# A three-helix minibinder against a Rhodospirillales thermonuclease family protein

The surface this binder covers is a patch of largely hydrophobic strands, bordered by loops that carry charged side chains and glycines, with a helical stretch near the N-terminus alongside. It belongs to a thermonuclease family protein from Rhodospirillales, and the binder is a 69-residue, three-helix miniprotein. All the structures and binding outcomes here are computed, and none has been measured.

Target sequence: MHVKRTLAWLFLTAALAPAAGAAPLRCPEDAEGGACVWGRAEGFEASAVQVRGLRIQLLGVQAPSPRDLCTNKTAKTEFACGRPANKRMGELLAKGVACDIMDVTGDTLYGRCRVAEGDLARMLVTAGLLRATKDGAYEPEQVAAMAGRKGLWAADIIPPKDWEAARRRSEKD

Starting binder: MSKQEFAGIIIELIMEVIDEGPDASPEELYAIARKVTEDYIKENKLSEEDSDILMKYFDMFFKIIMKNR

Structure prediction before any mutation:
Amino acid sequence: MHVKRTLAWLFLTAALAPAAGAAPLRCPEDAEGGACVWGRAEGFEASAVQVRGLRIQLLGVQAPSPRDLCTNKTAKTEFACGRPANKRMGELLAKGVACDIMDVTGDTLYGRCRVAEGDLARMLVTAGLLRATKDGAYEPEQVAAMAGRKGLWAADIIPPKDWEAARRRSEKD
Amino acid sequence: MSKQEFAGIIIELIMEVIDEGPDASPEELYAIARKVTEDYIKENKLSEEDSDILMKYFDMFFKIIMKNR
């Protein structure tokens, strides 16, 4: 009675494939690396997603501190610096997410997530809403976002001090 | 085995159990998912050390998933 009770269930996944026209994002069957999780999702804070009860911190990015305030000089308003990233994630997550789990620290999952439009972290850095980590995959996107004055790099935004420091370093190079 | 591999195995096993029994209670899902995890350990002949780690990840991620569903 011990025949084929474990992962043999994967043979039936083809019968569960969604109909054409609105195929959801899915994890590849033979994806490189470890676990992948996919489904409907929402943004969590400035740089994480929640999918199927799991909170996955985006790998390769730095969020503004939760206490950092940004100022829009044109609108004369203050806002939490991470809010634009959280809002943009919500828009990009509308059609679901697929995340590869790349690391685990304590009870925190770190991953690379894709949405219908592409790599989620890359798009957020390109939009100037998150910074790239040092030696991370997204430094070229940050350089482009700074040069294009995107998001929190815009001239009418007063960003946190660490963003100002990063801009000053790039100007001296 | 790496931490990433332990987490991947556990998350996949829990999600498959949930998908097959979406109306089951958390207590029923726990019992089923725990048995599936124990069967995985036996069938793959995991060491006692690896089995202990896998079961710790099972308890941790099952609790997180049920809390946030």

In the starting model, the binder's I11, M15, F61 and I65 cover the target's L54 and L109, while the binder's Y57 rests on the target's V104. Polar contacts surround this patch. Each step tests one mutation on the running best, which at first is the starting binder.

## Helices 1 and 2

We begin with E to I at position 12, and the computed outcome is negative for binding. Neither side chain keeps up a contact with the target, and although the binder's Q4 picks up a hydrogen bond to the backbone of the target's M102, the design still falls behind. The contacts do not explain the loss. E12 stays.

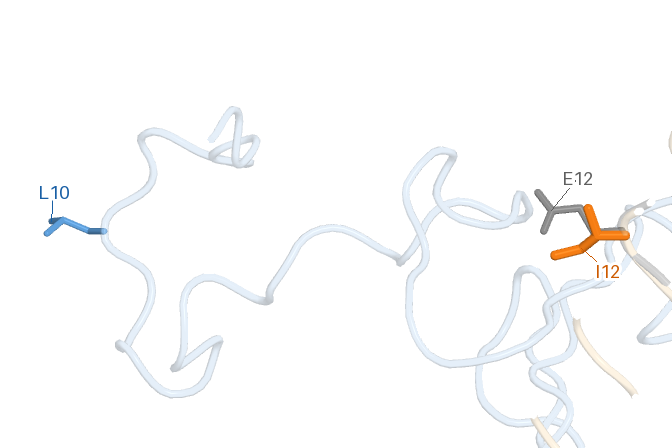
E to I at binder position 12 near the target's L10, with the old side chain gray, the new one orange and target residues blue, as in all the close-ups. Dashes in these pictures mark polar contacts in a single prediction; the text follows the consensus of the predictions, so the two can differ.

As a result of D to E at position 19, a great deal of predicted affinity is lost. The binder's D19 forms a salt bridge with the target's R52, whereas the glutamate variant cannot be placed on the target with any confidence. The charge is unchanged and the side chain is only a methylene longer, so I infer that this pairing depends on reach and geometry. D19 is retained.

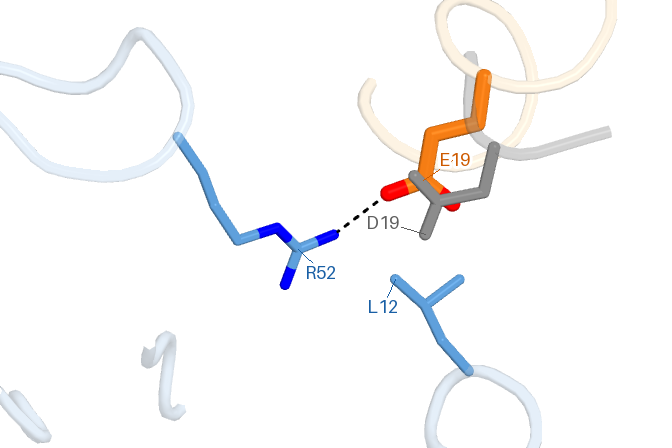
D to E at binder position 19, with the target's L12 and R52.

When introduced into this binder, Y to W at position 40 has no real effect on predicted binding. Neither aromatic ring on this part of helix 2 engages the target consistently, so the larger one presumably has nothing extra to bury. The running best keeps Y40.

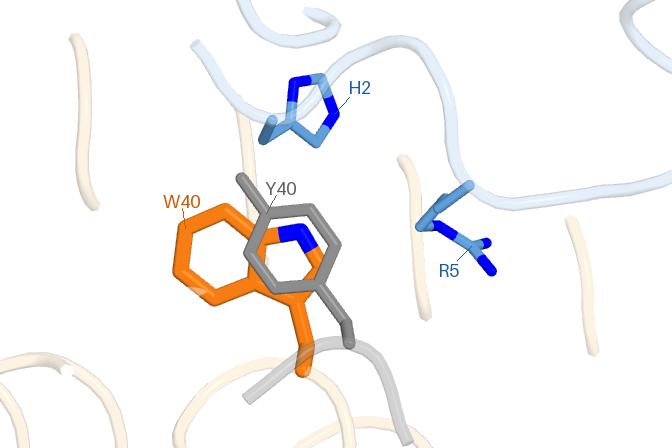
Y to W at binder position 40, with the target's H2 and R5.

Introduced into the binder, K to L at position 3 gives a predicted affinity that is severely compromised. The binder's K3 hydrogen-bonds to the backbone of the target's V104, and with leucine the model finds no dependable binding arrangement. A leucine side chain cannot donate a hydrogen bond, which may be the trouble, though the lost charge could also matter. K3 stays.

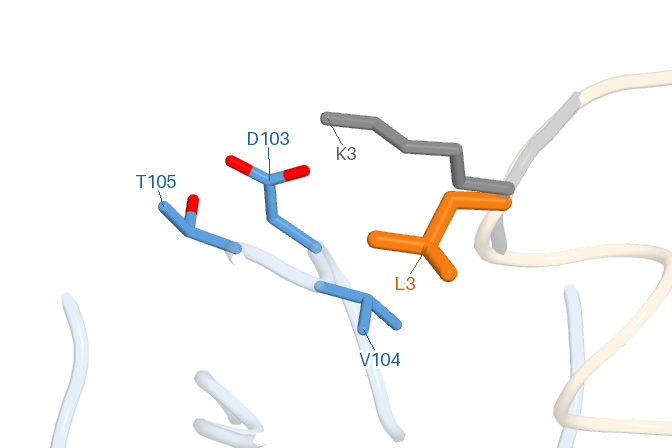
K to L at binder position 3, the variant laid onto the earlier design's pose, with the target's D103, V104 and T105.

## Helix 3 and the target's G106–D107 loop

For M to I at position 60, the computed outcome against the running best is strongly negative for binding. The binder's M60 lies against the target's G106 and D107, and the isoleucine variant yields no reliable pose. Isoleucine branches close to the backbone and is less pliable than methionine, so it may fit poorly as this particular design sits on the loop. It is not adopted.

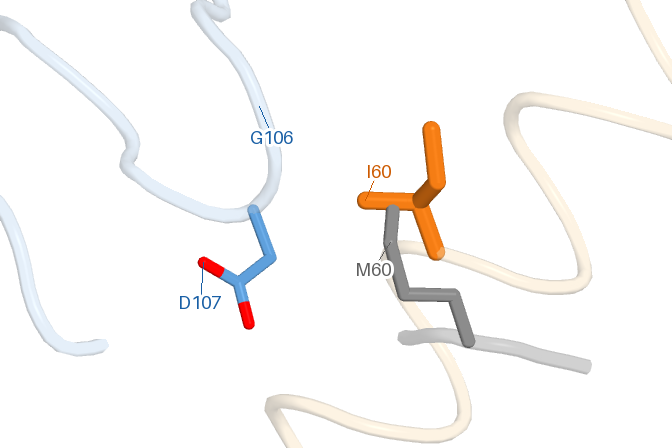
M to I at binder position 60, with the target's G106 and D107.

With M to H at position 60, predicted affinity toward the target is lost. Histidine trades methionine's packing along the loop for a hydrogen bond to the target's D107, and the binder shifts. The new bond apparently does not repay the lost packing and the movement, which is plausible given that an aspartate on a loop can often bond just as well to water. M60 remains.

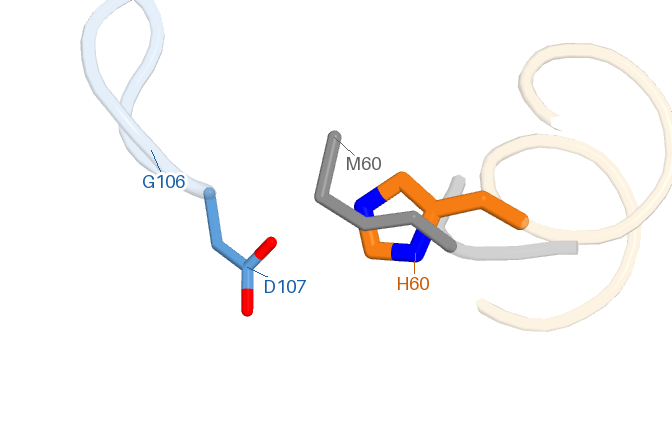
M to H at binder position 60, with the target's G106 and D107.

## Around the target's R52 and L54

In this binder, M to L at position 15 improves predicted binding. Methionine touches the target's R52 and L54; leucine holds on to R52 but gives up L54, and the binder's N68 gains a contact with the target's Q50. Leucine favors helices and has less flexibility to lose on binding, so it may make a steadier seat for the aliphatic stem of the arginine. The L15 design becomes the running best.

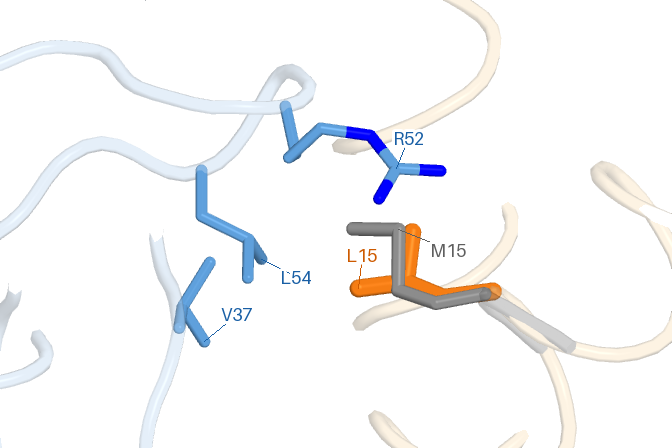
M to L at binder position 15, with the target's V37, R52 and L54.

Introduced next, I to Q at position 64 gives a modeled affinity that is improved. Isoleucine only grazes the target's G53 and D107. Glutamine lies along the target's L54 and hydrogen-bonds to the backbone of its R55, while the pose shifts and the binder's F61 also comes into contact with L54.

The likely advantage is that glutamine does two jobs: its methylenes cover hydrophobic surface, and its amide satisfies a backbone group on the target's strand. Q64 is carried forward together with L15.

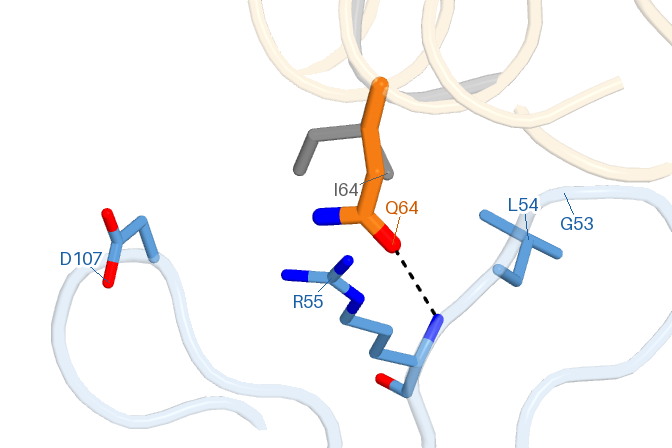
I to Q at binder position 64, the old binder laid onto the new pose, with the target's G53, L54, R55 and D107.

## Contacts along the target's I101–D107 stretch

We now return to M to I at position 60, and against the current running best the computed outcome is flat for binding. Methionine now touches only the target's D107, and isoleucine does the same. Since this mutation was so costly in the starting binder, I suspect the shifted pose has made the position less demanding. A substitution has to be judged in its background. With nothing gained, M60 stays.

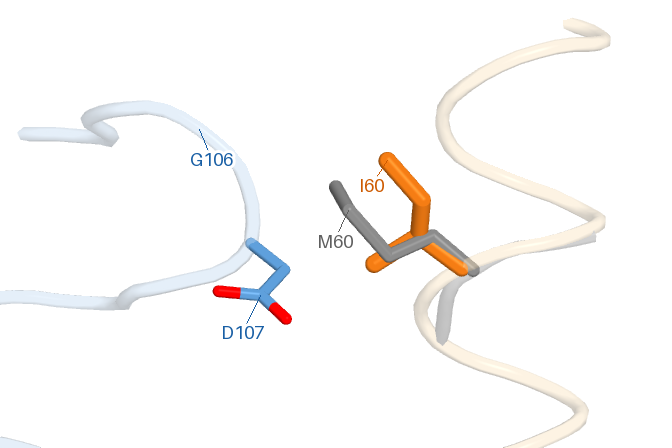
M to I at binder position 60, beside the target's G106 and D107.

As a result of Q to Y at position 4, predicted affinity is neither gained nor lost. Glutamine hydrogen-bonds to the backbone of the target's I101 and leans on its M102. Tyrosine gives up that bond and spreads over the target's G34, M102 and D103, with a shift in pose. Broader packing seems roughly to offset the lost polar contact, and Q4 is kept.

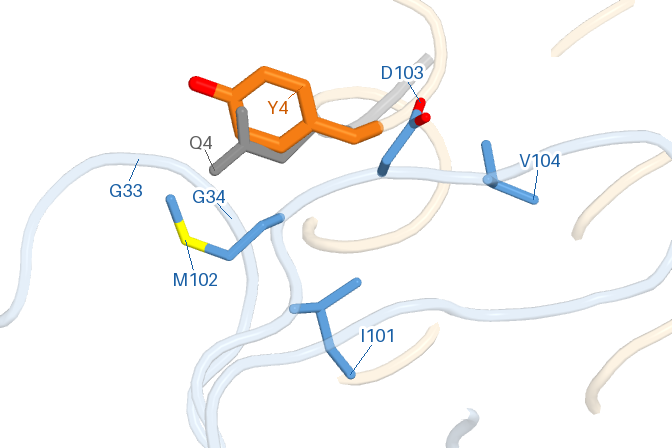
Q to Y at binder position 4, with the target's G33, G34, I101, M102, D103 and V104.

## Along helices 1 and 3

When introduced into this binder, I to T at position 9 leaves predicted binding essentially unchanged. Neither residue has a lasting contact with the target, so the smaller, more polar side chain probably changes little at the interface. I9 stays.

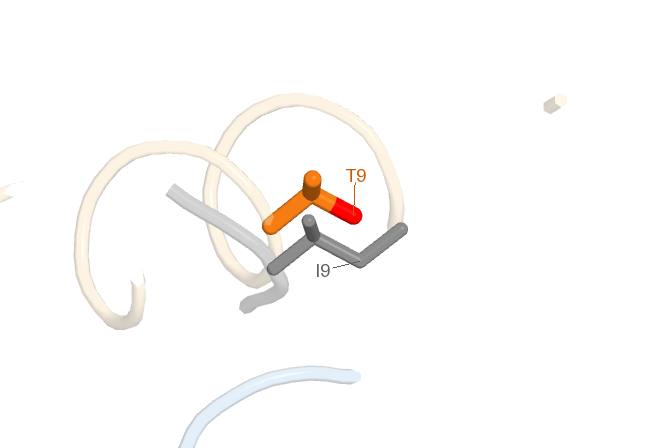
I to T at binder position 9, with no target residue close enough to be drawn.

Placed in the running best, E to L at position 12 gives a predicted affinity that is conserved. The pose shifts, but leucine engages the target no more than glutamate does. The earlier penalty for isoleucine therefore does not amount to a rule against hydrophobic residues here, although both the side chain and the background differ. E12 is retained.

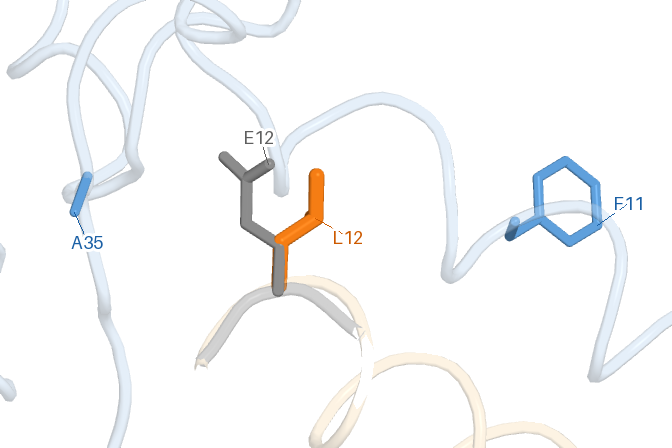
E to L at binder position 12, with the target's F11 and A35.

For M to L at position 55, the computed outcome is flat for binding. This is the same exchange that helped at position 15, but here neither side chain makes steady contact with the target, suggesting that its value depends on what it faces. M55 stays.

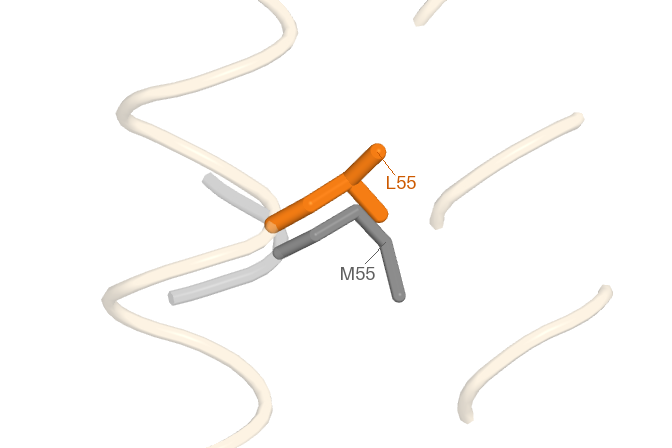
M to L at binder position 55, with no target residue near enough to be shown.

With E to T at position 20, the design neither gains nor loses predicted affinity. Glutamate rests against the target's T13, and the shorter threonine lets that contact go. I take this to be a peripheral contact that contributes little. E20 remains.

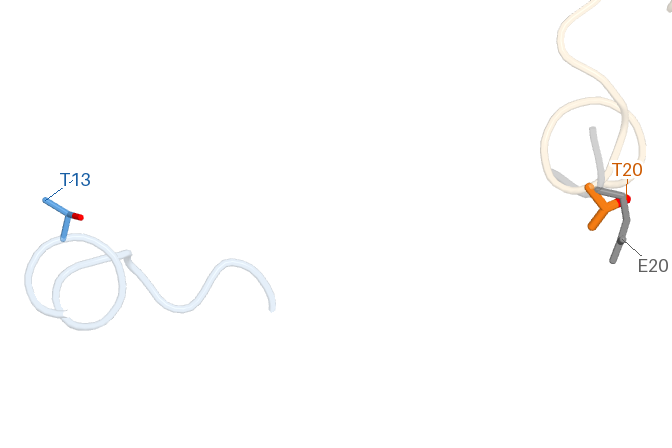
E to T at binder position 20, with the target's T13.

In this binder, E to D at position 12 has no appreciable effect on modeled binding. Neither carboxylate finds a stable partner on the target. Acid length thus seems unimportant here, in contrast to position 19, where the acid pairs with an arginine. E12 is kept.

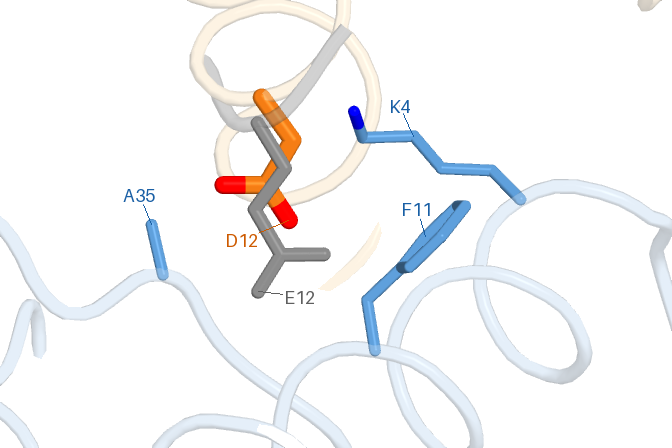
E to D at binder position 12, with the target's K4, F11 and A35.

Introduced into the binder, M to L at position 60 gives a predicted affinity that is about the same. Leucine sits against the target's D107 as methionine does, though the pose shifts and the binder's Q4 loses its hydrogen bond to the backbone of the target's I101. As with tyrosine at position 4, that bond looks dispensable. M60 stays.

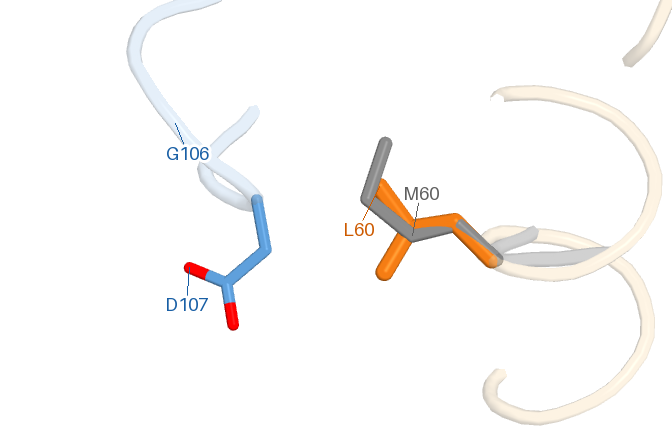
M to L at binder position 60, with the target's G106 and D107.

## The interface as a whole

The best design overall carries M to L at position 15 and I to Q at position 64. It is predicted to bind far better than the starting binder, and its interface is modeled with confidence.

Final binder: MSKQEFAGIIIELILEVIDEGPDASPEELYAIARKVTEDYIKENKLSEEDSDILMKYFDMFFKQIMKNR

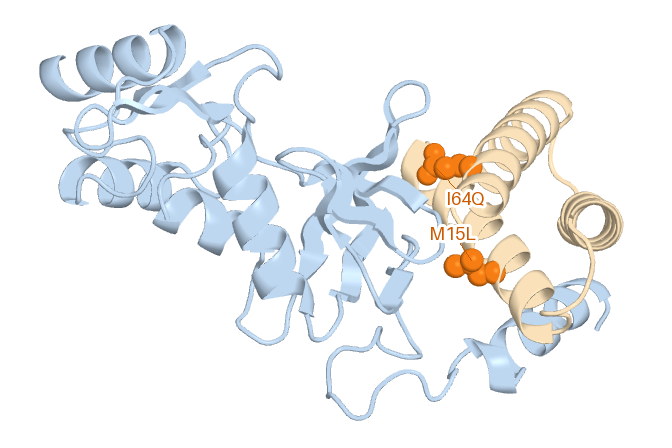
The whole final complex, with the target pale blue, the binder pale orange and the side chains that differ from the start as orange spheres.

The predictions favor a hydrophobic center with well-placed polar groups around it. The binder's I11, F61 and I65 cover the target's L54, I11 and F61 also meet its L109, and Y57 lies on its V104. At the margins, the binder's V36 touches the target's L10, and N68 hydrogen-bonds to the backbone of its G53. None of these binder positions was mutated, so their importance is inferred from contacts alone.

Among the tested positions, the models prefer leucine at 15, which in the final complex meets the target's V37 and R52, and glutamine at 64, which combines packing on the target's L54 with a hydrogen bond to its R55 backbone. Position 19 wants the short acid, aspartate, opposite the target's R52. Lysine is the safer choice at position 3, although its hydrogen bond is not among the final contacts. Position 60 accepts methionine, isoleucine or leucine once L15 and Q64 are present.

The predictions argue against glutamate at 19, leucine at 3, histidine at 60 and isoleucine at 12, each tested only in the starting binder, and against isoleucine at 60 in that same background. The substitutions tried at positions 4, 9, 20, 40 and 55 bring no computed gain, so the predicted rewards lie chiefly in a close fit around the target's R52, L54 and R55.